# A nanobody interface on ribosomal protein bS6

An aspartate, side by side with a glutamate on a strand of small ribosomal subunit protein bS6, marks the site this nanobody addresses. Helices and a short loop of the target flank the strand. Every effect on binding described here comes from a computational assessment of predicted structures, and neither structures nor outcomes are measured.

Target sequence: MRHYEVVFIVHPDQSEQVPAMVERYQTLVTGQGGAVHRLEDWGRRQLAYPIQKLVKAHYVCMNIECGQATLDELEHSFRYNDAVLRHLVIKTKKAQTSPSIMMKSVEREEARKASTEASAPAQAQ

Starting nanobody: QVQLVESGGGLVQAGGSLRLSCAASGRVSSFLTMGWYRQAPGKQRELVAAITLFGDTNYGDFVKGRFTISRGNAKNTVYLQMNSLSVEDTAVYYCAAGRYYNSPGFGVTEDQYSYWGQGTQVTVSS

Predicted structure:
Amino acid sequence: MRHYEVVFIVHPDQSEQVPAMVERYQTLVTGQGGAVHRLEDWGRRQLAYPIQKLVKAHYVCMNIECGQATLDELEHSFRYNDAVLRHLVIKTKKAQTSPSIMMKSVEREEARKASTEASAPAQAQ
Amino acid sequence: QVQLVESGGGLVQAGGSLRLSCAASGRVSSFLTMGWYRQAPGKQRELVAAITLFGDTNYGDFVKGRFTISRGNAKNTVYLQMNSLSVEDTAVYYCAAGRYYNSPGFGVTEDQYSYWGQGTQVTVSS
């Protein structure tokens, strides 16, 4: 068993299917004796460069512990899912359980947007 | 922007039941974890119940089978069915949601949740 950080990005028009994808991928990992130690939904984010003329995609980060056969099956599932645009697998030394820097950045961005919308009316004083 | 709005709180006699609801408003992706916390006067806020996208649940020890958490079909709504209420259950109940979780002890620590409701008062009279 080894630790991996797996990031996959999903076509933005398929964001509503992400919960089902996550359920399927978690079942694949845990059903073969692995573990999902952390799961983060980063939402729709701007791409650094266009993919298939898209400028945004839905990002998900999974931190898993599994064997090579499980990882191979997971990557196979990404490659044959038309909604998954890209994936990246990084071997890690240990289970990641704390929120990632990216997750904290996403949360700050959403809080800033909420504050801006709440204060849209002009101040009387 | 994401807002969580609780409903269903109020006054109830001991032994009674209440059903709390919480819905996210605004443009949302799915939440990986949703849950309920409560805070009584002079006490620390504590986990009541949490549920994952996958249906796994975690309950505070004091629940003792009396409460049930569930998610609605839209997966951005969570319910708390509270049965056999006692005076010790009097508190403000908060809905919480997160776009991440970790598997050990999910829902126990408040830092797993980025979104919180304003709270709904539950008062149980003897």
């Amino acid at each position: 068993m080894r630790h991996y950080e797996v990031v996959f990005i999903v076509h933005p028009d398929q964001s509503e299917q992400v919960p089902a994808m996550v359920e399927r991928y978690q079942t694949l990992v845990t059903g073969q004796g692995g573990a999902v130690h952390r799961l983060e939904d980063w939402g729709r984010r701007q791409l650094a460069y266009p993919i298939q003329k898209l400028v945004k995609a839905h990002y998900v980060c999974m931190n898993i512990e599994c064997g090579q056969a499980t990882l191979d099956e997971l990557e196979h599932s990404f490659r044959y899912n038309d909604a998954v645009l890209r994936h990246l697998v990084i071997k890690t030394k240990k289970a990641q359980t704390s929120p990632s820097i990216m997750m904290k950045s996403v949360e700050r961005e959403e809080a800033r947007k909420a504050s801006t919308e709440a204060s849209a009316p002009a101040q009387a004083q | 922007q994401v807002q969580l709005v609780e409903s269903g709180g109020g006054l109830v006699q001991a032994g009674g039941s209440l059903r709390l609801s919480c819905a996210a408003s605004g443009r949302v992706s799915s939440f990986l974890t949703m849950g309920w916390y409560r805070q009584a006067p002079g006490k620390q806020r504590e986990l009541v119940a949490a549920i994952t996208l996958f249906g796994d649940t975690n309950y505070g020890d004091f629940v003792k089978g009396r409460f049930t958490i569930s998610r609605g079909n839209a997966k951005n709504t969570v319910y708390l069915q509270m049965n056999s209420l006692s005076v010790e259950d009097t508190a403000v109940y908060y809905c919480a949601a997160g776009r991440y979780y970790n598997s050990p002890g999910f829902g126990v620590t408040e830092d797993q949740y980025s979104y919180w409701g304003q709270g709904t008062q539950v008062t149980v009279s003897s």

Numbering runs sequentially along each chain and follows no antibody scheme. All mutations are in the nanobody, and each mutant is compared with the template, the best design so far. In the starting model, CDR3 runs along target residues His37 to Asp41, CDR1 lies beside it, and CDR2 meets the helix bearing target Val22.

## The rim and the center

The first mutant changes serine 29 to phenylalanine, proline 104 to glutamate and valine 108 to threonine. Ser29 grazes target Asp41 and His58, while the other two make no persistent contact. The mutant is expected to be a stronger binder and becomes the template. Phe29 remains marginal and Thr108 uninvolved, but Glu104 rests against target Thr97. That contact may help, although the mutations cannot be credited separately.

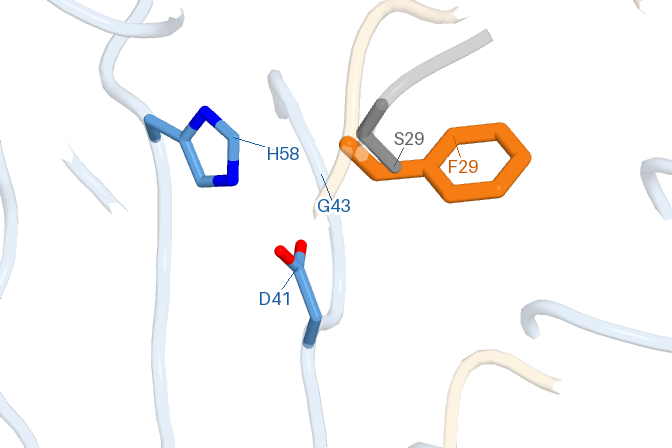
Serine 29 to phenylalanine near target Asp41, Gly43 and His58, with the old side chain gray, the new one orange and target residues blue. The close-ups each come from a single predicted structure, whose polar contacts are dashed; the text follows the consensus of the predictions, so the two can differ.

Changing tyrosine 100 to serine removes a ring lying against target Arg38, Glu40, Pro99 and Met103. A weaker binder is expected. The nanobody adopts a different pose, in which Ser100 only brushes target Ile101. Serine is probably too small to bridge the strand and the neighboring loop and helix.

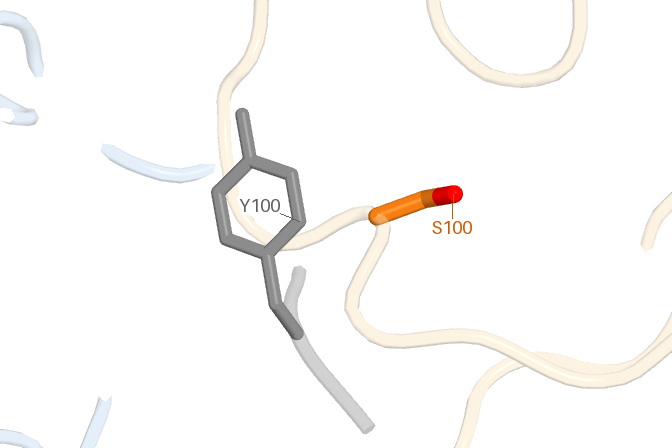
Tyrosine 100 to serine, with the old binder superimposed on the new pose.

In CDR1, phenylalanine 29 to lysine is paired with leucine 32 to tyrosine. Phe29 skims target Asp41 and His58, and Leu32 sits on target Leu39 and Glu40. The pair is expected to give a much weaker binder. Lys29 grazes target Pro19, Tyr32 keeps the leucine's contacts, and both Tyr32 and Arg99 gain packing against target Asp41. These contacts do not explain the loss.

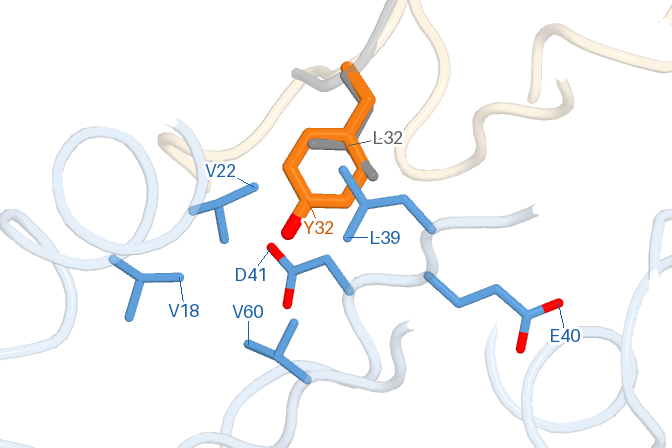
Leucine 32 to tyrosine among target Val22, Leu39, Glu40 and Asp41.

## The strand and its flanking helices

The next mutant combines valine 28 to leucine with arginine 99 to leucine. Val28 lightly touches target His58. Arg99 hydrogen bonds to the backbone of target Asp41 and Trp42, leans on target Met103 and forms a salt bridge with target Glu110. The expectation is a far weaker binder, and no reliable pose emerges. Losing arginine's charge and side-chain hydrogen bonds is a plausible cause, though the other mutation may contribute.

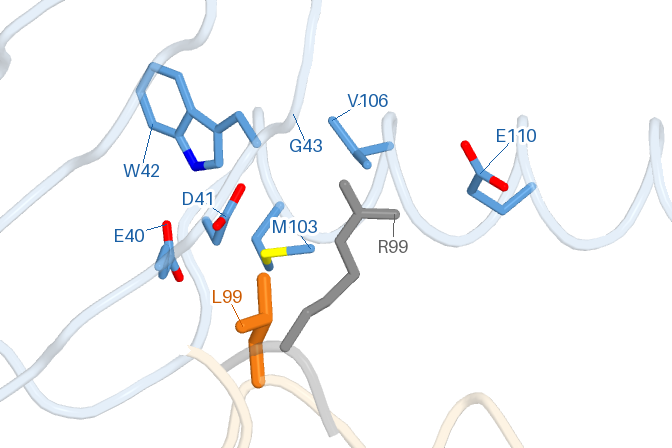
Arginine 99 to leucine, overlaid on the template's pose near target Asp41, Trp42, Met103 and Glu110.

Leucine 32 to aspartate, leucine 53 to threonine and arginine 99 to proline together alter all three CDRs. Leu32 contacts target Leu39 and Glu40, Leu53 covers target Pro19 and Val22, and Arg99 links the strand to target Glu110. This mutant is expected to be a much weaker binder and cannot be placed with confidence. Proline lacks the amide hydrogen used in strand pairing, aspartate would bring negative charge near target Glu40, and threonine offers less nonpolar surface. Any of these could matter.

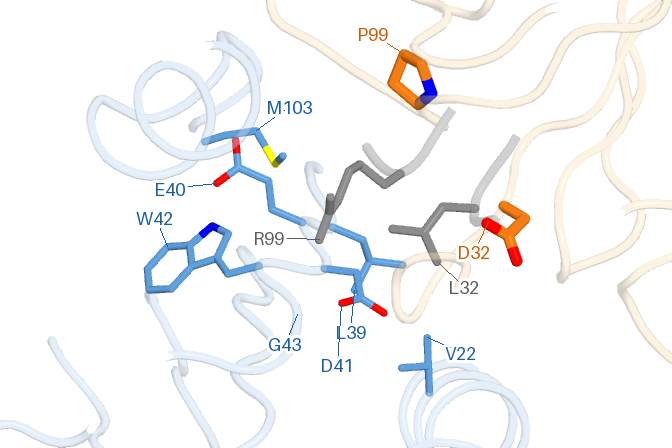
Arginine 99 to proline and leucine 32 to aspartate, overlaid on the template's pose near target Leu39, Glu40 and Asp41.

Leucine 32 to asparagine comes with phenylalanine 54 to histidine. Both original residues touch target Leu39, with Leu32 also reaching target Glu40 and Phe54 covering target Val22, Glu23 and Gln26. A much weaker binder is predicted. Asn32 retains only target Leu39, His54 sits at target Gln26 and hydrogen bonds to target Thr27, and Tyr100 loses target Arg38. The polar replacements appear to cover the hydrophobic patch between helix and strand poorly.

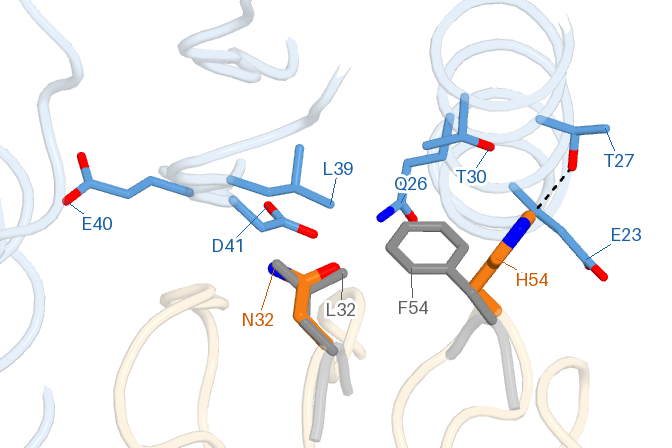
Phenylalanine 54 to histidine and leucine 32 to asparagine, with target Gln26, Thr27, Leu39 and Glu40.

Arginine 99 to methionine, made alone, replaces the residue that joins target Asp41, Trp42, Met103 and Glu110. The result is expected to be a far weaker binder. The pose changes, leaving Met99 against target Glu5 and Ile90. A long side chain seems insufficient here without arginine's charged, hydrogen-bonding tip.

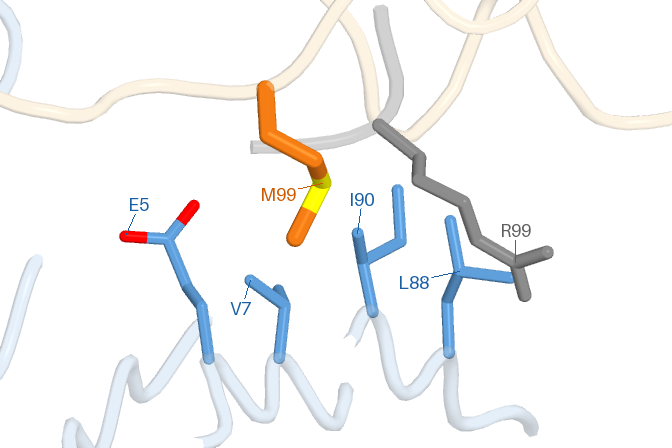
Arginine 99 to methionine near target Glu5 and Ile90, with the old binder superimposed on the new pose.

Another mutant carries phenylalanine 29 to serine, tyrosine 100 to proline and glycine 105 to aspartate. Phe29 is peripheral and Gly105 has no lasting contact, whereas Tyr100 spans target Arg38, Glu40, Pro99 and Met103. It is expected to be a much weaker binder, and its pose is uncertain. Proline is the likeliest cause, since it removes the aromatic ring and may distort the paired backbone.

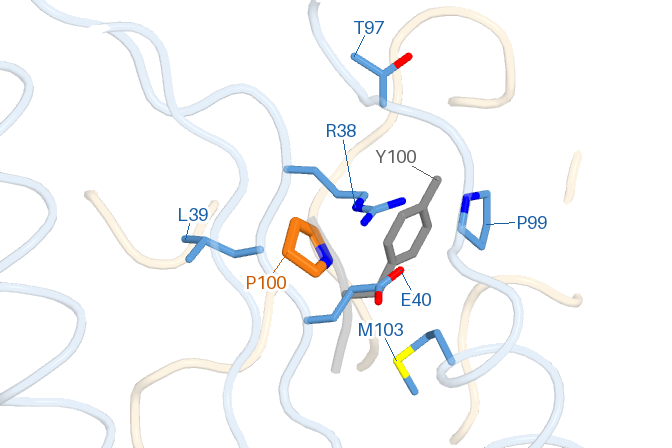
Tyrosine 100 to proline, overlaid on the template's pose near target Arg38, Glu40, Pro99 and Met103.

Leucine 32 to valine, arginine 99 to tyrosine and tyrosine 100 to glutamine replace residues that jointly cover target Arg38 through Trp42. The prediction is a far weaker binder, with no dependable placement. This agrees with the single mutations at positions 99 and 100 but leaves valine's effect unknown.

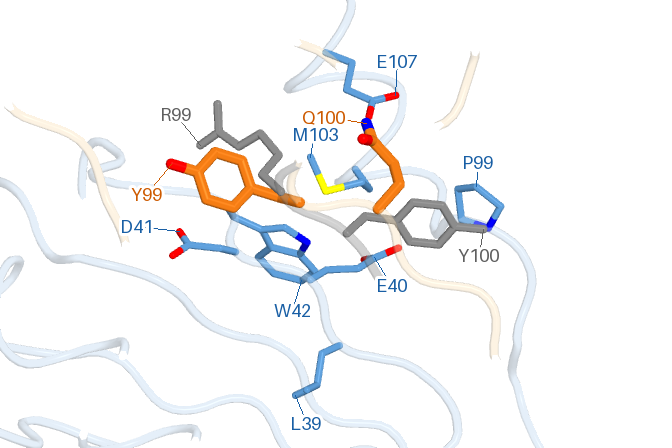
Tyrosine 100 to glutamine and arginine 99 to tyrosine, overlaid on the template's pose near target Glu40, Asp41 and Met103.

Phenylalanine 29 to isoleucine and tyrosine 115 to isoleucine accompany leucine 32 to tyrosine. Phe29 grazes target Asp41 and His58, Tyr115 grazes target Glu110, and Leu32 rests on target Leu39 and Glu40. This combination is expected to be a much weaker binder. Neither isoleucine holds a contact, but Tyr32 meets target Val22 and Leu39 and hydrogen bonds to target Asp41, while Tyr101 gains target Val36. Both Tyr32 mutants thus fare poorly despite new contacts. Burying the hydroxyl may be costly, although both also lose Phe29.

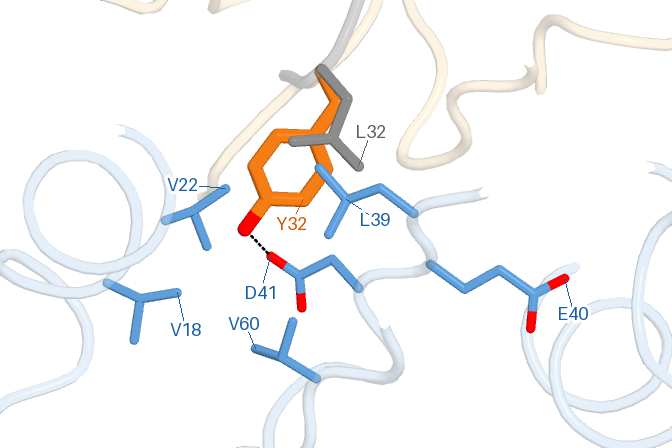
Leucine 32 to tyrosine with target Val18, Val22, Leu39, Asp41 and Val60.

Tyrosine 100 to isoleucine substitutes a branched aliphatic group for the ring between target Arg38, Glu40, Pro99 and Met103. A far weaker binder is expected, and the complex has no well-defined arrangement. Hydrophobicity alone apparently cannot replace tyrosine's flat ring and polar tip.

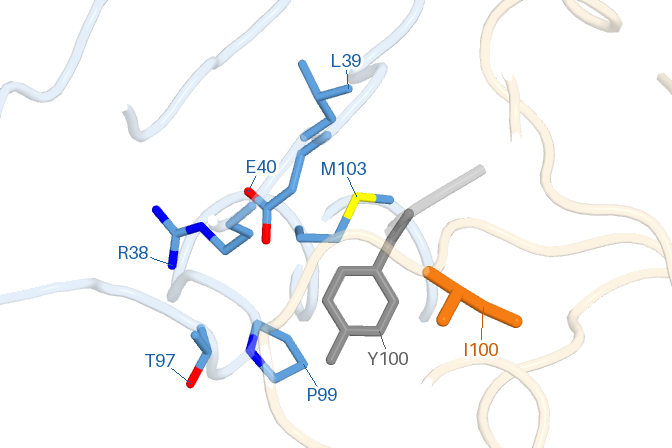
Tyrosine 100 to isoleucine, overlaid on the template's pose near target Arg38, Glu40, Pro99 and Met103.

Tyrosine 101 to glutamate alters a residue that lies against target Arg38 and Leu39 and pairs with the latter's backbone. The mutant is expected to be a much weaker binder. In its altered pose, Glu101 pairs with the backbone of target Ile101 instead. The ring probably supports the original strand pairing through packing that a carboxylate cannot supply.

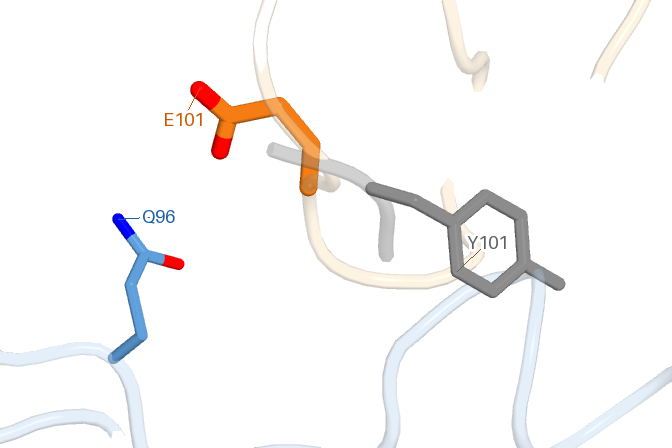
Tyrosine 101 to glutamate near target Gln96, with the old binder superimposed on the new pose.

## CDR1 beside target Asp41

Phenylalanine 29 to serine and glutamate 104 to proline restore starting residues, alongside serine 30 to arginine. In the template, Phe29 is marginal, Glu104 touches target Thr97 and Ser30 hydrogen bonds to target Asp41. A far weaker binder is predicted, without a trustworthy pose. Arginine could pair with aspartate in principle but may be too bulky here, and the reversions may also cost something.

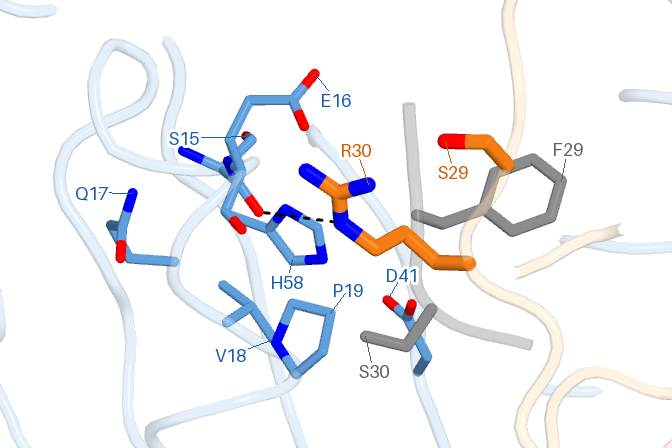
Serine 30 to arginine and phenylalanine 29 to serine near target Pro19, Asp41 and His58.

Leucine 32 to phenylalanine enlarges the side chain on target Leu39 and Glu40. This mutant is expected to be a stronger binder and becomes the template. Phe32 keeps those contacts and adds target Val22 and Asp41. Its ring likely fills the space between helix and strand better than leucine does, with no hydroxyl to accommodate.

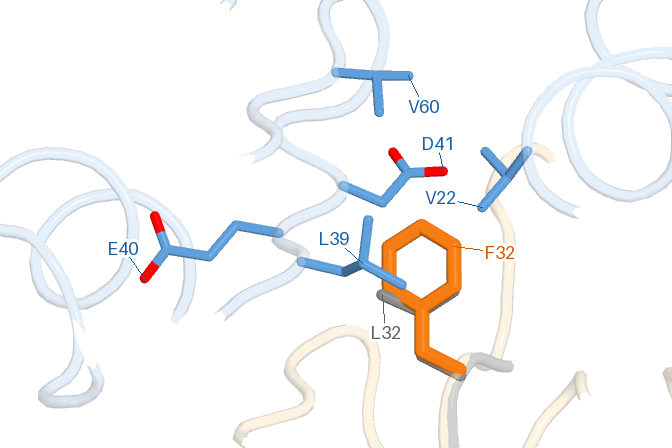
Leucine 32 to phenylalanine among target Val22, Leu39, Glu40 and Asp41.

## CDR3 near target His37 and Thr97

Asparagine 102 to glycine removes a side chain resting on target Thr97. The expected result is a much weaker binder, whose position on the target is unresolved. Glycine may leave this version of the loop too flexible.

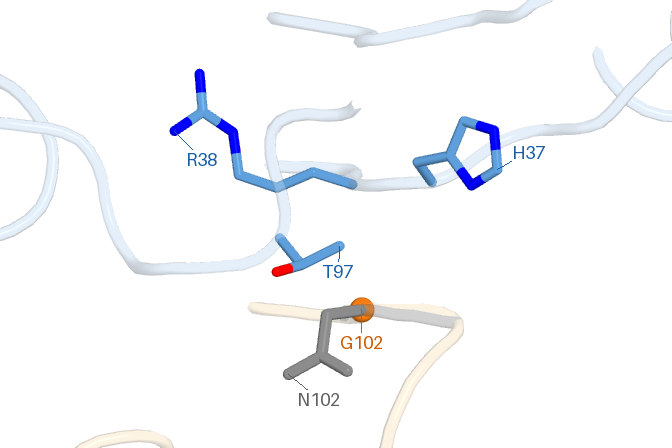
Asparagine 102 to glycine near target His37, Arg38 and Thr97.

Asparagine 102 to glycine is next combined with glycine 98 to alanine. Asn102 touches target Thr97, while Gly98 makes no stable contact. Together they are expected to give a stronger binder, which becomes the template. Ala98 also stays off the target, Gly102 skims target His37, Arg38 and Thr97, and Ser103 gains a hydrogen bond to the backbone of target His37. Only Ala98 distinguishes this mutant from the previous one, so it may steady the loop enough for Gly102 to be accommodated. It is not tested without Gly102.

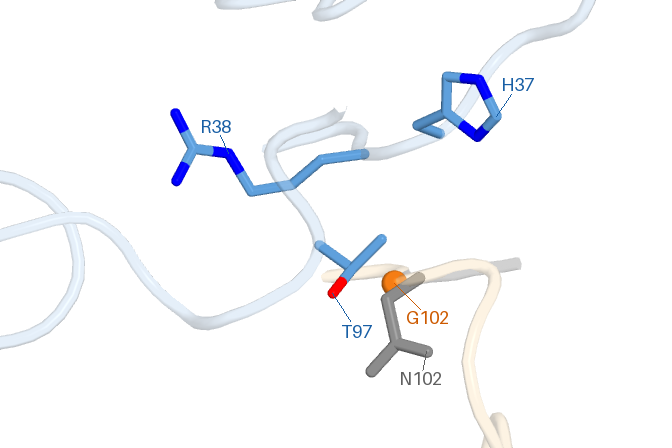
Asparagine 102 to glycine in the double mutant, with target His37, Arg38 and Thr97.

Phenylalanine 32 to alanine joins serine 103 to lysine and tyrosine 115 to phenylalanine. Phe32 covers target Val22 and Leu39 through Asp41, Ser103 hydrogen bonds to target His37, and Tyr115 brushes target Glu110. The mutant is expected to be a far weaker binder. Ala32 loses steady contact, and Lys103 keeps only backbone pairing and packing with target His37. Leu53 and Phe54 lose target Glu23, and Tyr100 loses target Arg38. New packing of Phe115 and Arg99 against target Glu110 apparently cannot offset these losses.

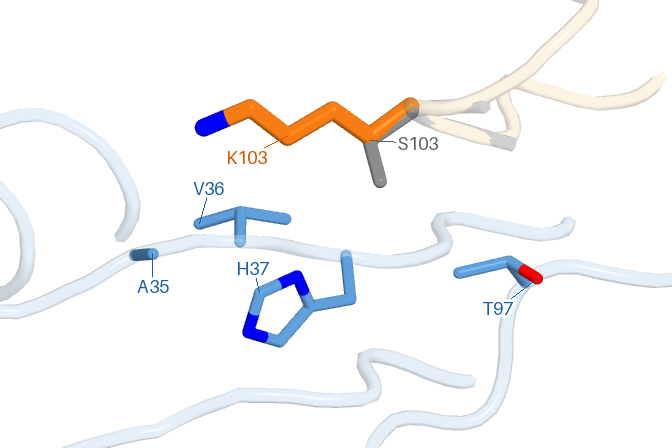
Serine 103 to lysine near target Val36, His37 and Thr97.

## The whole interface

The best design is the mutant with Ala98 and Gly102, which also inherits Phe29, Phe32, Glu104 and Thr108. It is expected to be a much stronger binder than the starting nanobody, and its interface is predicted with confidence.

Final nanobody: QVQLVESGGGLVQAGGSLRLSCAASGRVFSFFTMGWYRQAPGKQRELVAAITLFGDTNYGDFVKGRFTISRGNAKNTVYLQMNSLSVEDTAVYYCAAARYYGSEGFGTTEDQYSYWGQGTQVTVSS

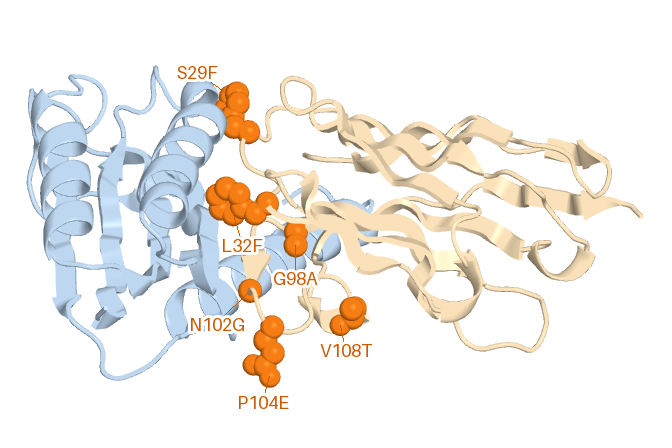
The final complex, with the target pale blue, the binder pale orange and side chains that differ from the start as orange spheres.

The predictions favor a CDR3 whose backbone at positions 99, 101 and 103 pairs with target Asp41, Leu39 and His37. They favor arginine at 99 to reach target Glu110, and tyrosines at 100 and 101 to cover the strand and adjacent loop. Over target Val22 and Leu39, phenylalanine is the best residue tried at position 32. Combined mutations suggest, less firmly, keeping nonpolar Leu53 and Phe54 on the helix, small hydrogen-bonding serines at 30 and 103, and Glu104 by target Thr97.

The predictions disfavor uncharged residues at 99, loss of either central tyrosine, and Gly102 without Ala98. Mutants with proline in the paired segment, or a small or polar residue at 32, also fare poorly, though always in the company of other mutations.